Interviewer: What surface of the target does the binder cover?

Designer: A patch of helices and loops, mixing hydrophobic and polar side chains, on EcfA2, the ATP-binding protein of an energy-coupling factor transporter from Bacillota. All structures and outcomes here are computed, not measured.

Interviewer: The target sequence is MSIKIENLTYKYMIGTPFEKTALNDVSLEIKKGEFIGLIGHTGSGKSTLIQQLNGLLKPTSGEIYIDGESITSKGANLKQIRQKVGLVFQYPEHQLFEETVYKDIAFGPKNLGLTDDEIEKRIKRAMKVVSLDYDKYKDRSPFDLSGGQRRRVAIAGVLAMEPEVLILDEPTAGLDPRGRDEILYEIKNLHKEYKMTIILVSHSMEDVAKLADRLIVMYKGKNILSGTPKEVFTHVETLENIGLAVPQVTYVVKRLREKGFDIREDVITVDEAKQELLKVIRSGKK

The starting minibinder, 87 residues long, is DIKDKLLQALAKFFTGIFGKEISPDEIVKKIDSVIELLEKYGKDGDEEMLKELRELKELFANGKPDKKNYRKVKKLIRKMFYKFFFQ

A model of the two together, with the target as the first chain:
């Protein structure tokens, strides 16, 4: 599923002293099957932008097209689009309320009017995606699970709607390092195996450097920079001037290069840094 | 427009706002906002939802709500959101 956004503006509290422009003339495209990292400071417009894509917020002006169909025109079929664009809000486990994992995941599909047989098939597939064994967990109370397991249940609830686009808002927030690595691995596998279009909203430059095909940088309601992670993270001064960073290893490599070590410039992951450092150590040049 | 305001109010209630420690007074205020918007929306089939909302409001305003009461609010708000969002 492709996404095209043309001159999108959104304002809060129009006509009041507290009127604020949350999105200011945003234009961008996302191709089918891309893994997008959406980065920027709190208040940069990221959360507002993703809520435009599922039709929860309507723009003040501008257009959004999903597979060439307008979702912003009068008469647009928002029911269909809302089924195709899944949004996992931050801390999604806080919305769990059913007595069993099965019932909580089934809640969304039941609102689509699906048969019990189709619902069961969807739940099995969704639980497999998030690495929750169906037979082991389906009858468990969500409230007896770990925080990471509850989050997987919540994500499975969105996946059971079988969206074509999956948007995750800070999916690692509040997780310990093991829990966050496991969730990110599952998201990347979902992308690889199903060729799903993924939009990951994150404050972690390290995570998006490992996972994303492209980054979109938001600042003051505008998309100011986009490209591959390697392309975007070469703009160290630009990112710092807007209060963002590059991956920590990129700073380390920059300092080593300044000291004369023969290390390539576009190092953005720990694995890349290890490979470059090993080359320097083995050559005997420092 | 009223449907959009109702959906947005439900979404704010439904999403990460429940992730905060929300006082019973804040729950009552949010239920009131939803009741007001649902009354203005004025579609058939709304009477049962309004009854449930008013019962929950009374419970949180005058009682000591427990985990089951918070789950009932979550369930009703999520049910309403899905009904109007996928309508």
């Amino acid at each position: 599923m492709s996404i095209k956004i043309e001159n999108l503006t959104y304002k809060y509290m129009i006509g009041t002293p507290f009127e604020k422009t949350a999105l200011n003339d945003v234009s961008l495209e996302i191709k089918k099957g891309e893994f997008i990292g959406l980065i920027g400071h709190t208040g940069s417009g990221k959360s507002t932008l993703i809520q435009q894509l599922n039709g929860l917020l309507k723009p003040t002006s501008g257009e959004i097209y999903i597979d060439g169909e307008s979702i912003t025109s009068k008469g647009a079929n928002l029911k269909q689009i809302r089924q195709k664009v899944g949004l996992v809000f931050q801390y999604p486990e806080h919305q769990l309320f059913e007595e069993t994992v099965y019932k909580d995941i089934a809640f969304g599909p039941k609102n689509l009017g699906l048969t019990d047989d189709e619902i069961e098939k969807r739940i099995k597939r969704a639980m497999k995606v998030v690495s929750l064994d169906y037979d082991k967990y389906k009858d468990r109370s969500p409230f007896d699970l770990s925080g990471g397991q509850r989050r997987r249940v919540a994500i499975a609830g969105v996946l059971a709607m079988e969206p074509e686009v999956l948007i995750l808002d800070e999916p690692t927030a509040g997780l310990d390092p093991r829990g966050r690595d496991e969730i990110l691995y599952e998201i990347k596998n979902l992308h690889k195996e199903y060729k799903m279009t993924i939009i990951l909203v994150s404050h972690s430059m390290e995570d998006v450097a490992k996972l994303a095909d492209r980054l979109i940088v938001m600042y003051k309601g505008k998309n100011i920079l986009s490209g591959t992670p390697k392309e975007v993270f070469t703009h160290v001064e630009t990112l710092e001037n807007i209060g963002l960073a590059v991956p920590q290893v990129t700073y380390v490599v920059k300092r080593l290069r300044e000291k004369g070590f023969d290390i390539r410039e576009d190092v953005i992951t720990v694995d890349e840094a290890k490979q470059e450092l090993l080359k320097v150590i083995r050559s005997g040049k420092k | 427009d009223i449907k959009d305001k109702l959906l947005q109010a439900l979404a704010k209630f439904f999403t990460g706002i429940f992730g905060k420690e929300i006082s019973p007074d804040e729950i009552v205020k949010k239920i009131d906002s939803v009741i007001e918007l649902l009354e203005k929306y004025g579609k058939d089939g709304d009477e049962e939802m309004l009854k449930e909302l008013r019962e929950l409001k009374e419970l949180f305003a005058n009682g000591k709500p427990d985990k089951k009461n918070y789950r009932k609010v979550k369930k009703l708000i999520r049910k309403m959101f899905y009904k109007f969002f996928f309508q």

What does Q8H/K74Q/K79H/F86V do?

Designer: It scores far below the start, with no reliable pose. Originally, binder Gln8 meets target Leu57, Lys74 hydrogen-bonds to target His94, Lys79 grazes target Phe107, and Phe86 rests against target Arg82, Gln83 and Met161. No single mutation can be blamed.

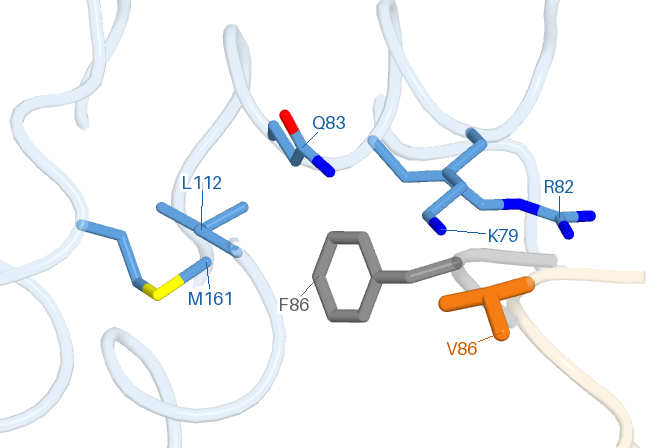
F86V near target Arg82, Gln83 and Met161, with the old side chain gray, the new orange and target residues blue. These views use one predicted model apiece and draw its polar contacts as dashes; some don't hold up in repeat predictions, and the text doesn't count them.

Interviewer: And G16D/F18I/F85L?

Designer: That is computed to be unfavorable. Binder position 16 makes no stable contact, and 18 only light ones. Leu85 keeps target Arg82 but loses Asn54 and Leu56, which the larger ring reaches.

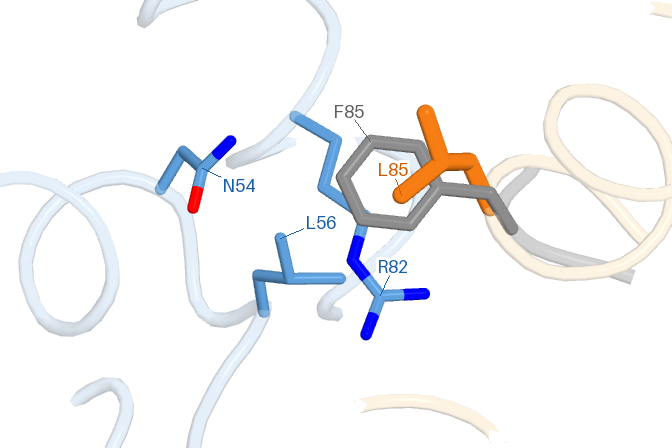
F85L beside target Asn54, Leu56 and Arg82.

Interviewer: What about F85N alone?

Designer: It scores below the start. Asparagine hydrogen-bonds to target Arg82 but also abandons Asn54 and Leu56, suggesting that a small polar group cannot replace the lost packing.

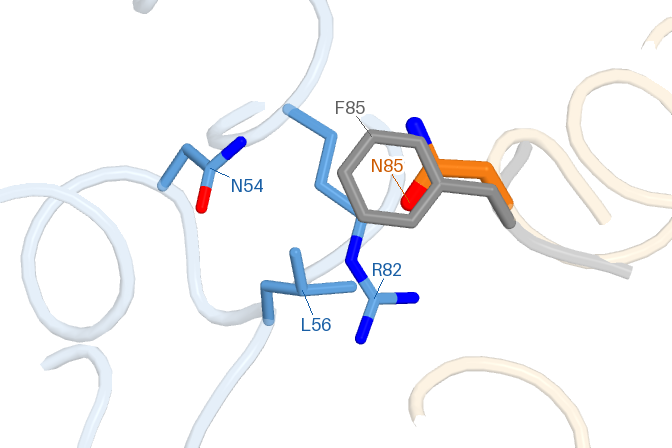
F85N beside target Asn54, Leu56 and Arg82.

Interviewer: How does R78K fare?

Designer: It is predicted to boost binding and becomes the current lead. Lysine still lies against target Phe97 and Phe107. The salt bridge to target Asp104 disappears, while binder Lys75 gains one with target Glu98. Perhaps the slimmer side chain fits better by those rings.

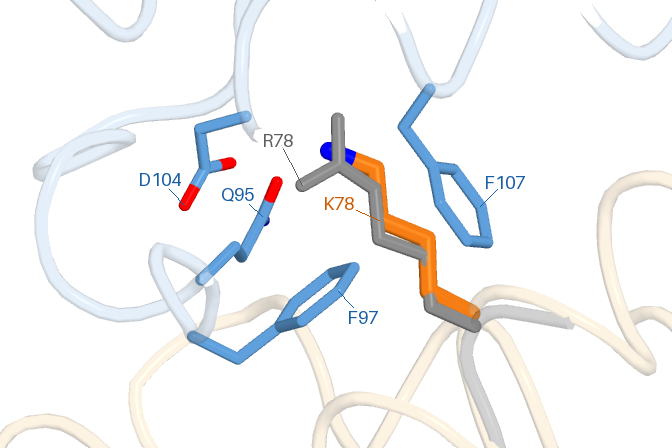
R78K with target Phe97, Asp104 and Phe107.

Interviewer: And A11Q/F14H/Y82W/F86E?

Designer: This variant scores far below the current lead. Binder positions 11 and 14 keep their packing partners, but Trp82 loses target Phe107. Glu86 trades packing on target Gln83 and Met161 for a salt bridge with Arg82, plausibly a poor exchange on a partly nonpolar surface.

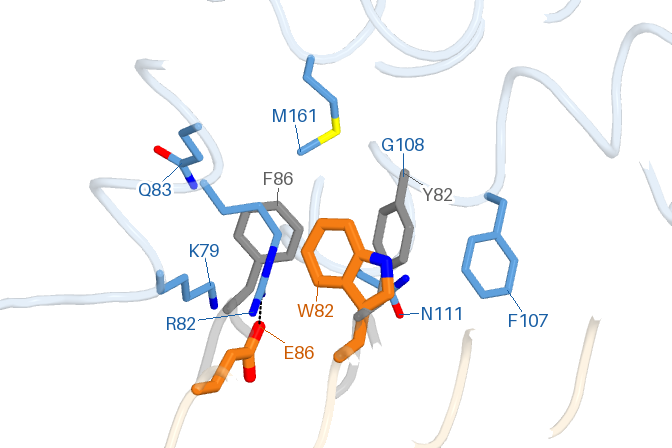
Y82W/F86E near target Arg82, Phe107 and Met161.

Interviewer: What happens with L7A/K78R/Y82N/F86L?

Designer: It is computed to be strongly unfavorable. Binder Ala7 remains marginal, and Arg78 regains target Asp104. However, Asn82 retains only target Phe107, and Leu86 merely brushes the surface. Shrinking both aromatics probably costs packing.

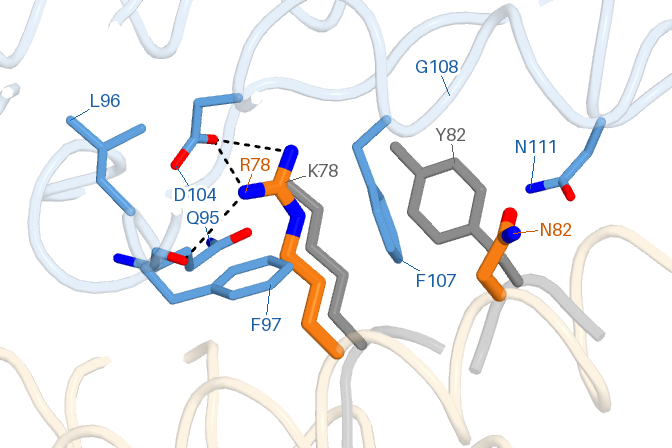
K78R/Y82N near target Phe97, Asp104 and Phe107.

Interviewer: And F18L/G19R/K79I?

Designer: The combination scores above the current lead and replaces it. Where Phe18 touches only target His94, Leu18 adds Phe89, Gln95 and a backbone hydrogen bond to His94. Binder Arg19 makes glancing contacts, and Ile79 settles against target Phe107. Better nonpolar fit may explain this, though the credit is shared.

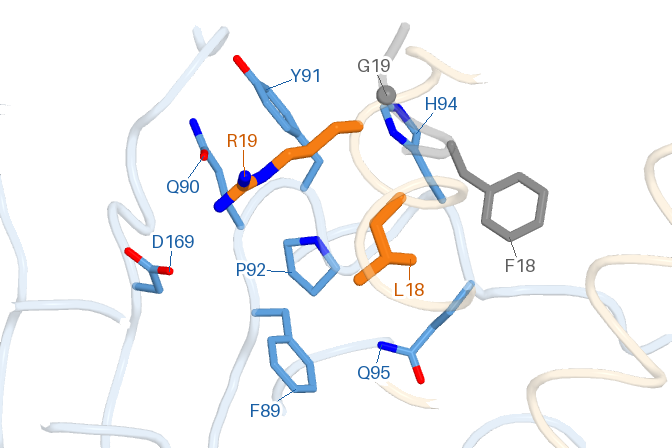
F18L/G19R near target Phe89, His94 and Gln95, with the old binder overlaid on the new pose.

Interviewer: What about F86V by itself?

Designer: It is predicted to diminish binding sharply, and no dependable pose remains. Valine is probably too short to span target Arg82, Gln83 and Met161 as the ring does.

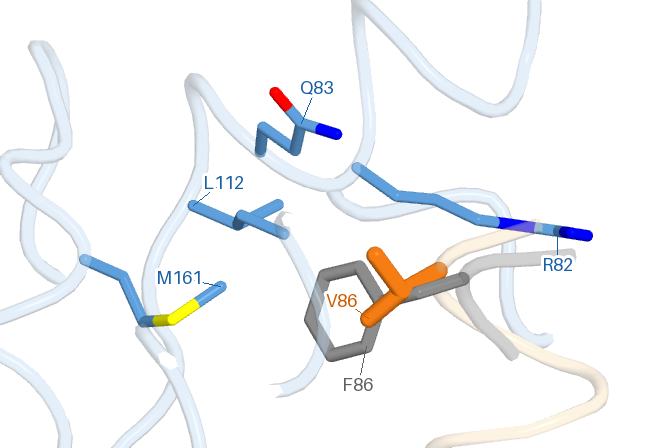
F86V with target Arg82, Gln83 and Met161.

Interviewer: And L18T?

Designer: That scores below the current lead. Threonine keeps target His94 and Gln95, including the backbone bond, but loses Phe89. Leucine's nonpolar reach seems to matter.

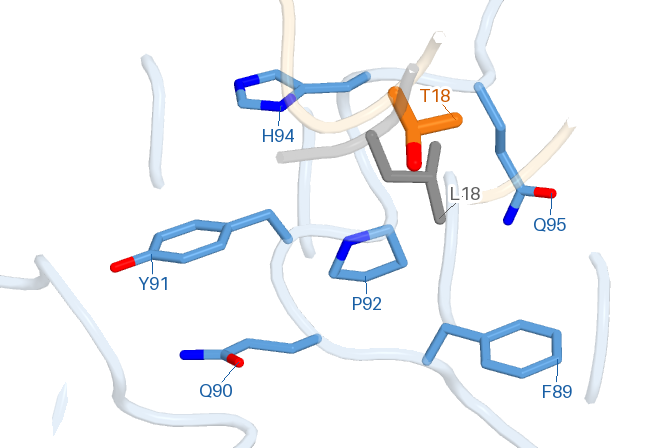
L18T with target Phe89, His94 and Gln95.

Interviewer: What does I17L do?

Designer: Predicted binding is essentially unchanged, so the current lead stays. Isoleucine only skims target His94, and leucine has no lasting contact.

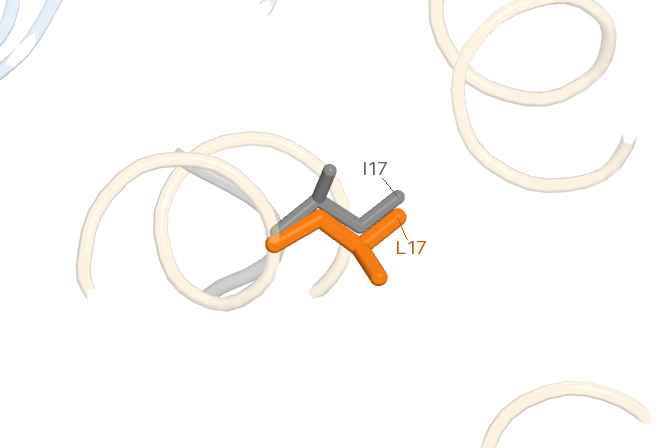
I17L, with no target residue close enough to draw.

Interviewer: And the reversal K78R?

Designer: It is computed to be unfavorable. Arginine restores the salt bridge to target Asp104 and adds a bond to Gln95's backbone, but binder Arg71 loses target Phe97. The bulkier group may disturb neighboring contacts.

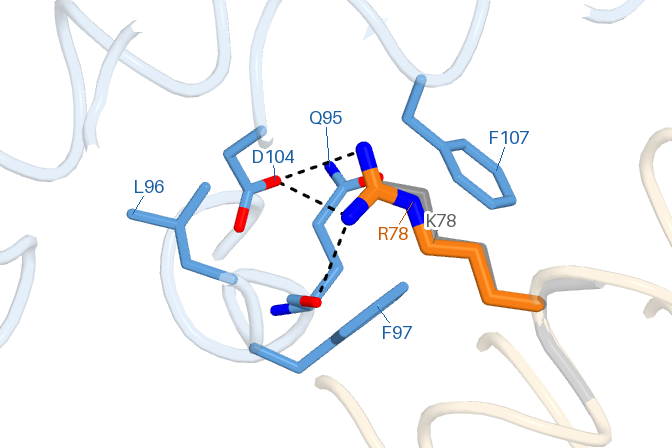
K78R with target Gln95, Phe97 and Asp104.

Interviewer: How about T15K/K20Q/L38A/F85M?

Designer: The variant scores far below the current lead. Binder Lys15 keeps target Phe89 and adds a hydrogen bond to Ser47, Gln20 leaves target His94, and Met85 gives up target Asn54 and Leu56. Binder position 38 lies outside the interface, though alanine could loosen the fold. The cause is unresolved.

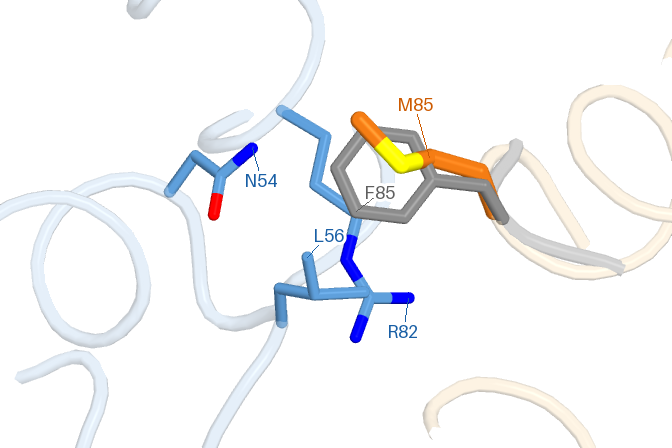
F85M beside target Asn54, Leu56 and Arg82.

Interviewer: And L18F/R71L/Y82H/F85W?

Designer: Together they are predicted to diminish binding. Binder Leu71 gains target Phe143 but loses a hydrogen bond to Phe97, and Trp85 adds target Gly55. Meanwhile, Phe18 retains only target His94, and His82 only target Phe107. Those losses may outweigh the gains.

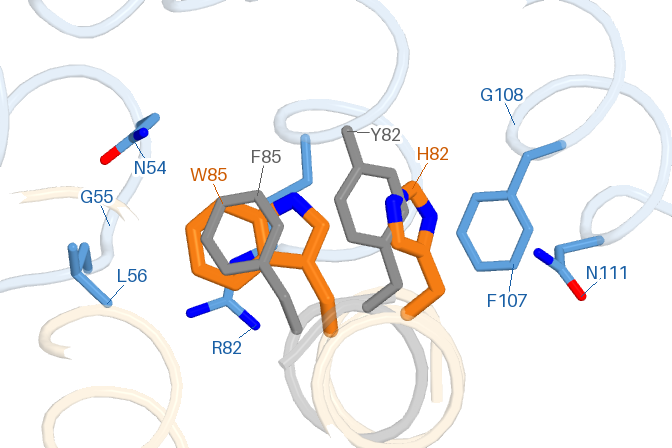
F85W/Y82H near target Leu56, Arg82 and Phe107.

Interviewer: What comes of T15Q/L18V/R19L/K20L?

Designer: It is computed to be highly unfavorable. Binder Gln15 still meets target Phe89, and Leu19 picks up Tyr91, but Val18 loses Phe89 and Leu20 loses His94. Valine, like threonine, may be too short at 18.

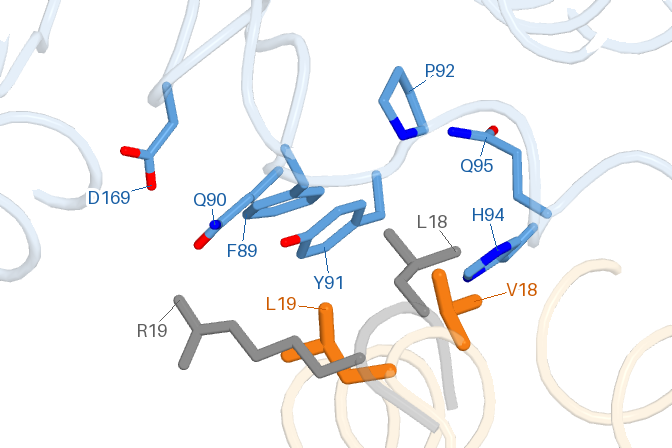
L18V/R19L near target Phe89, Tyr91 and His94.

Interviewer: And Q8M/R71W/F85W?

Designer: That scores far below the current lead. Binder Met8 adds target Leu56, Trp71 keeps target Phe97, and Trp85 adds target Gly55. Although binder Lys20 slips off target His94, the contacts don't explain so large a drop.

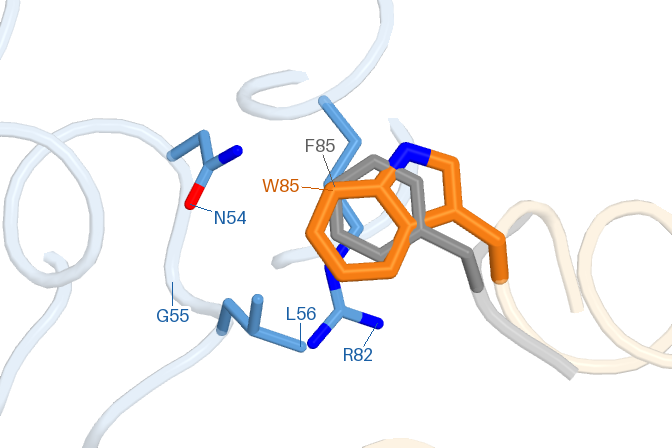
F85W with target Asn54, Gly55, Leu56 and Arg82.

Interviewer: What about K74L?

Designer: It scores about level, and the current lead stands. Leucine keeps target Gln95 but drops lysine's hydrogen bonds to the backbone of His94 and Leu96, so these appear dispensable.

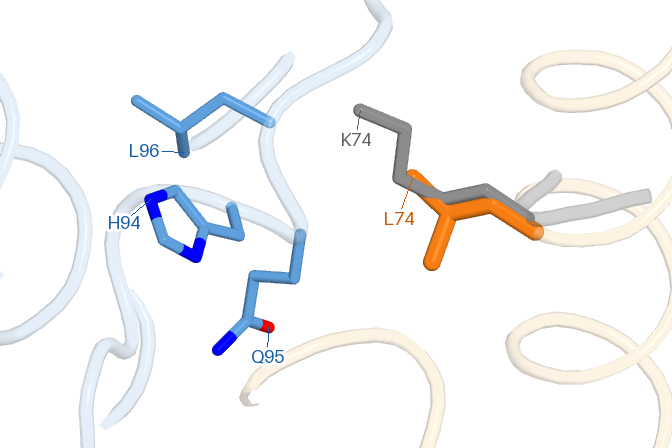
K74L with target His94, Gln95 and Leu96.

Interviewer: And K20Q/N62S/K74I/F85M?

Designer: This is computed to be favorable and becomes the current lead. Binder Ile74 gives up those same bonds but packs against both target Gln95 and Phe97. Gln20 holds target His94 this time, Ser62 is outside the interface, and Met85 keeps only target Arg82. The added nonpolar contact may help, but no mutation is isolated, and K20Q and F85M also appear in a much poorer variant.

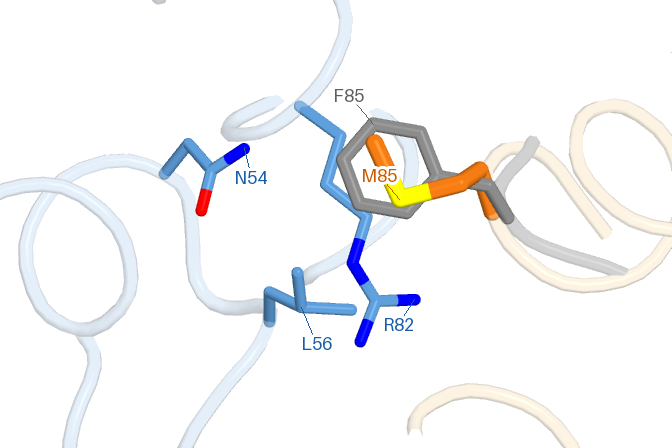
F85M with target Asn54, Leu56 and Arg82.

Interviewer: Where does that leave the design?

Designer: This variant is the overall best, scoring far above the start with a confidently predicted interface. It carries F18L/G19R/K20Q/N62S/K74I/R78K/K79I/F85M, and its sequence is DIKDKLLQALAKFFTGILRQEISPDEIVKKIDSVIELLEKYGKDGDEEMLKELRELKELFASGKPDKKNYRKVIKLIKIMFYKFMFQ

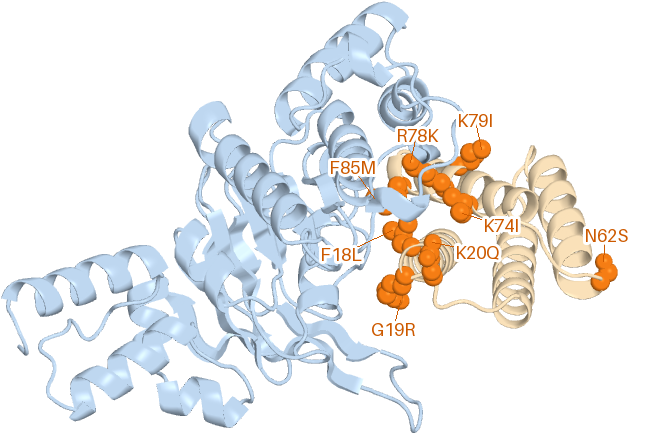
The final complex, with the target pale blue, the binder pale orange and side chains differing from the start as orange spheres.

Interviewer: What does this target want from a binder?

Designer: The predictions favor well-fitted packing from the binder's first and fourth helices. Keep Phe86 against target Arg82, Gln83 and Met161, and leucine at 18 to reach target Phe89, His94 and Gln95. At 78, they prefer lysine to arginine beside target Phe97 and Phe107.

With less certainty, they favor Tyr82 across target Phe107, Gly108 and Asn111, and isoleucines at 74 and 79 against the target's aromatic rings. Binder position 85 takes phenylalanine or, in the right company, methionine.

Avoid valine at 86, threonine at 18 and asparagine at 85, and don't assume that an extra salt bridge or a larger ring improves predicted binding.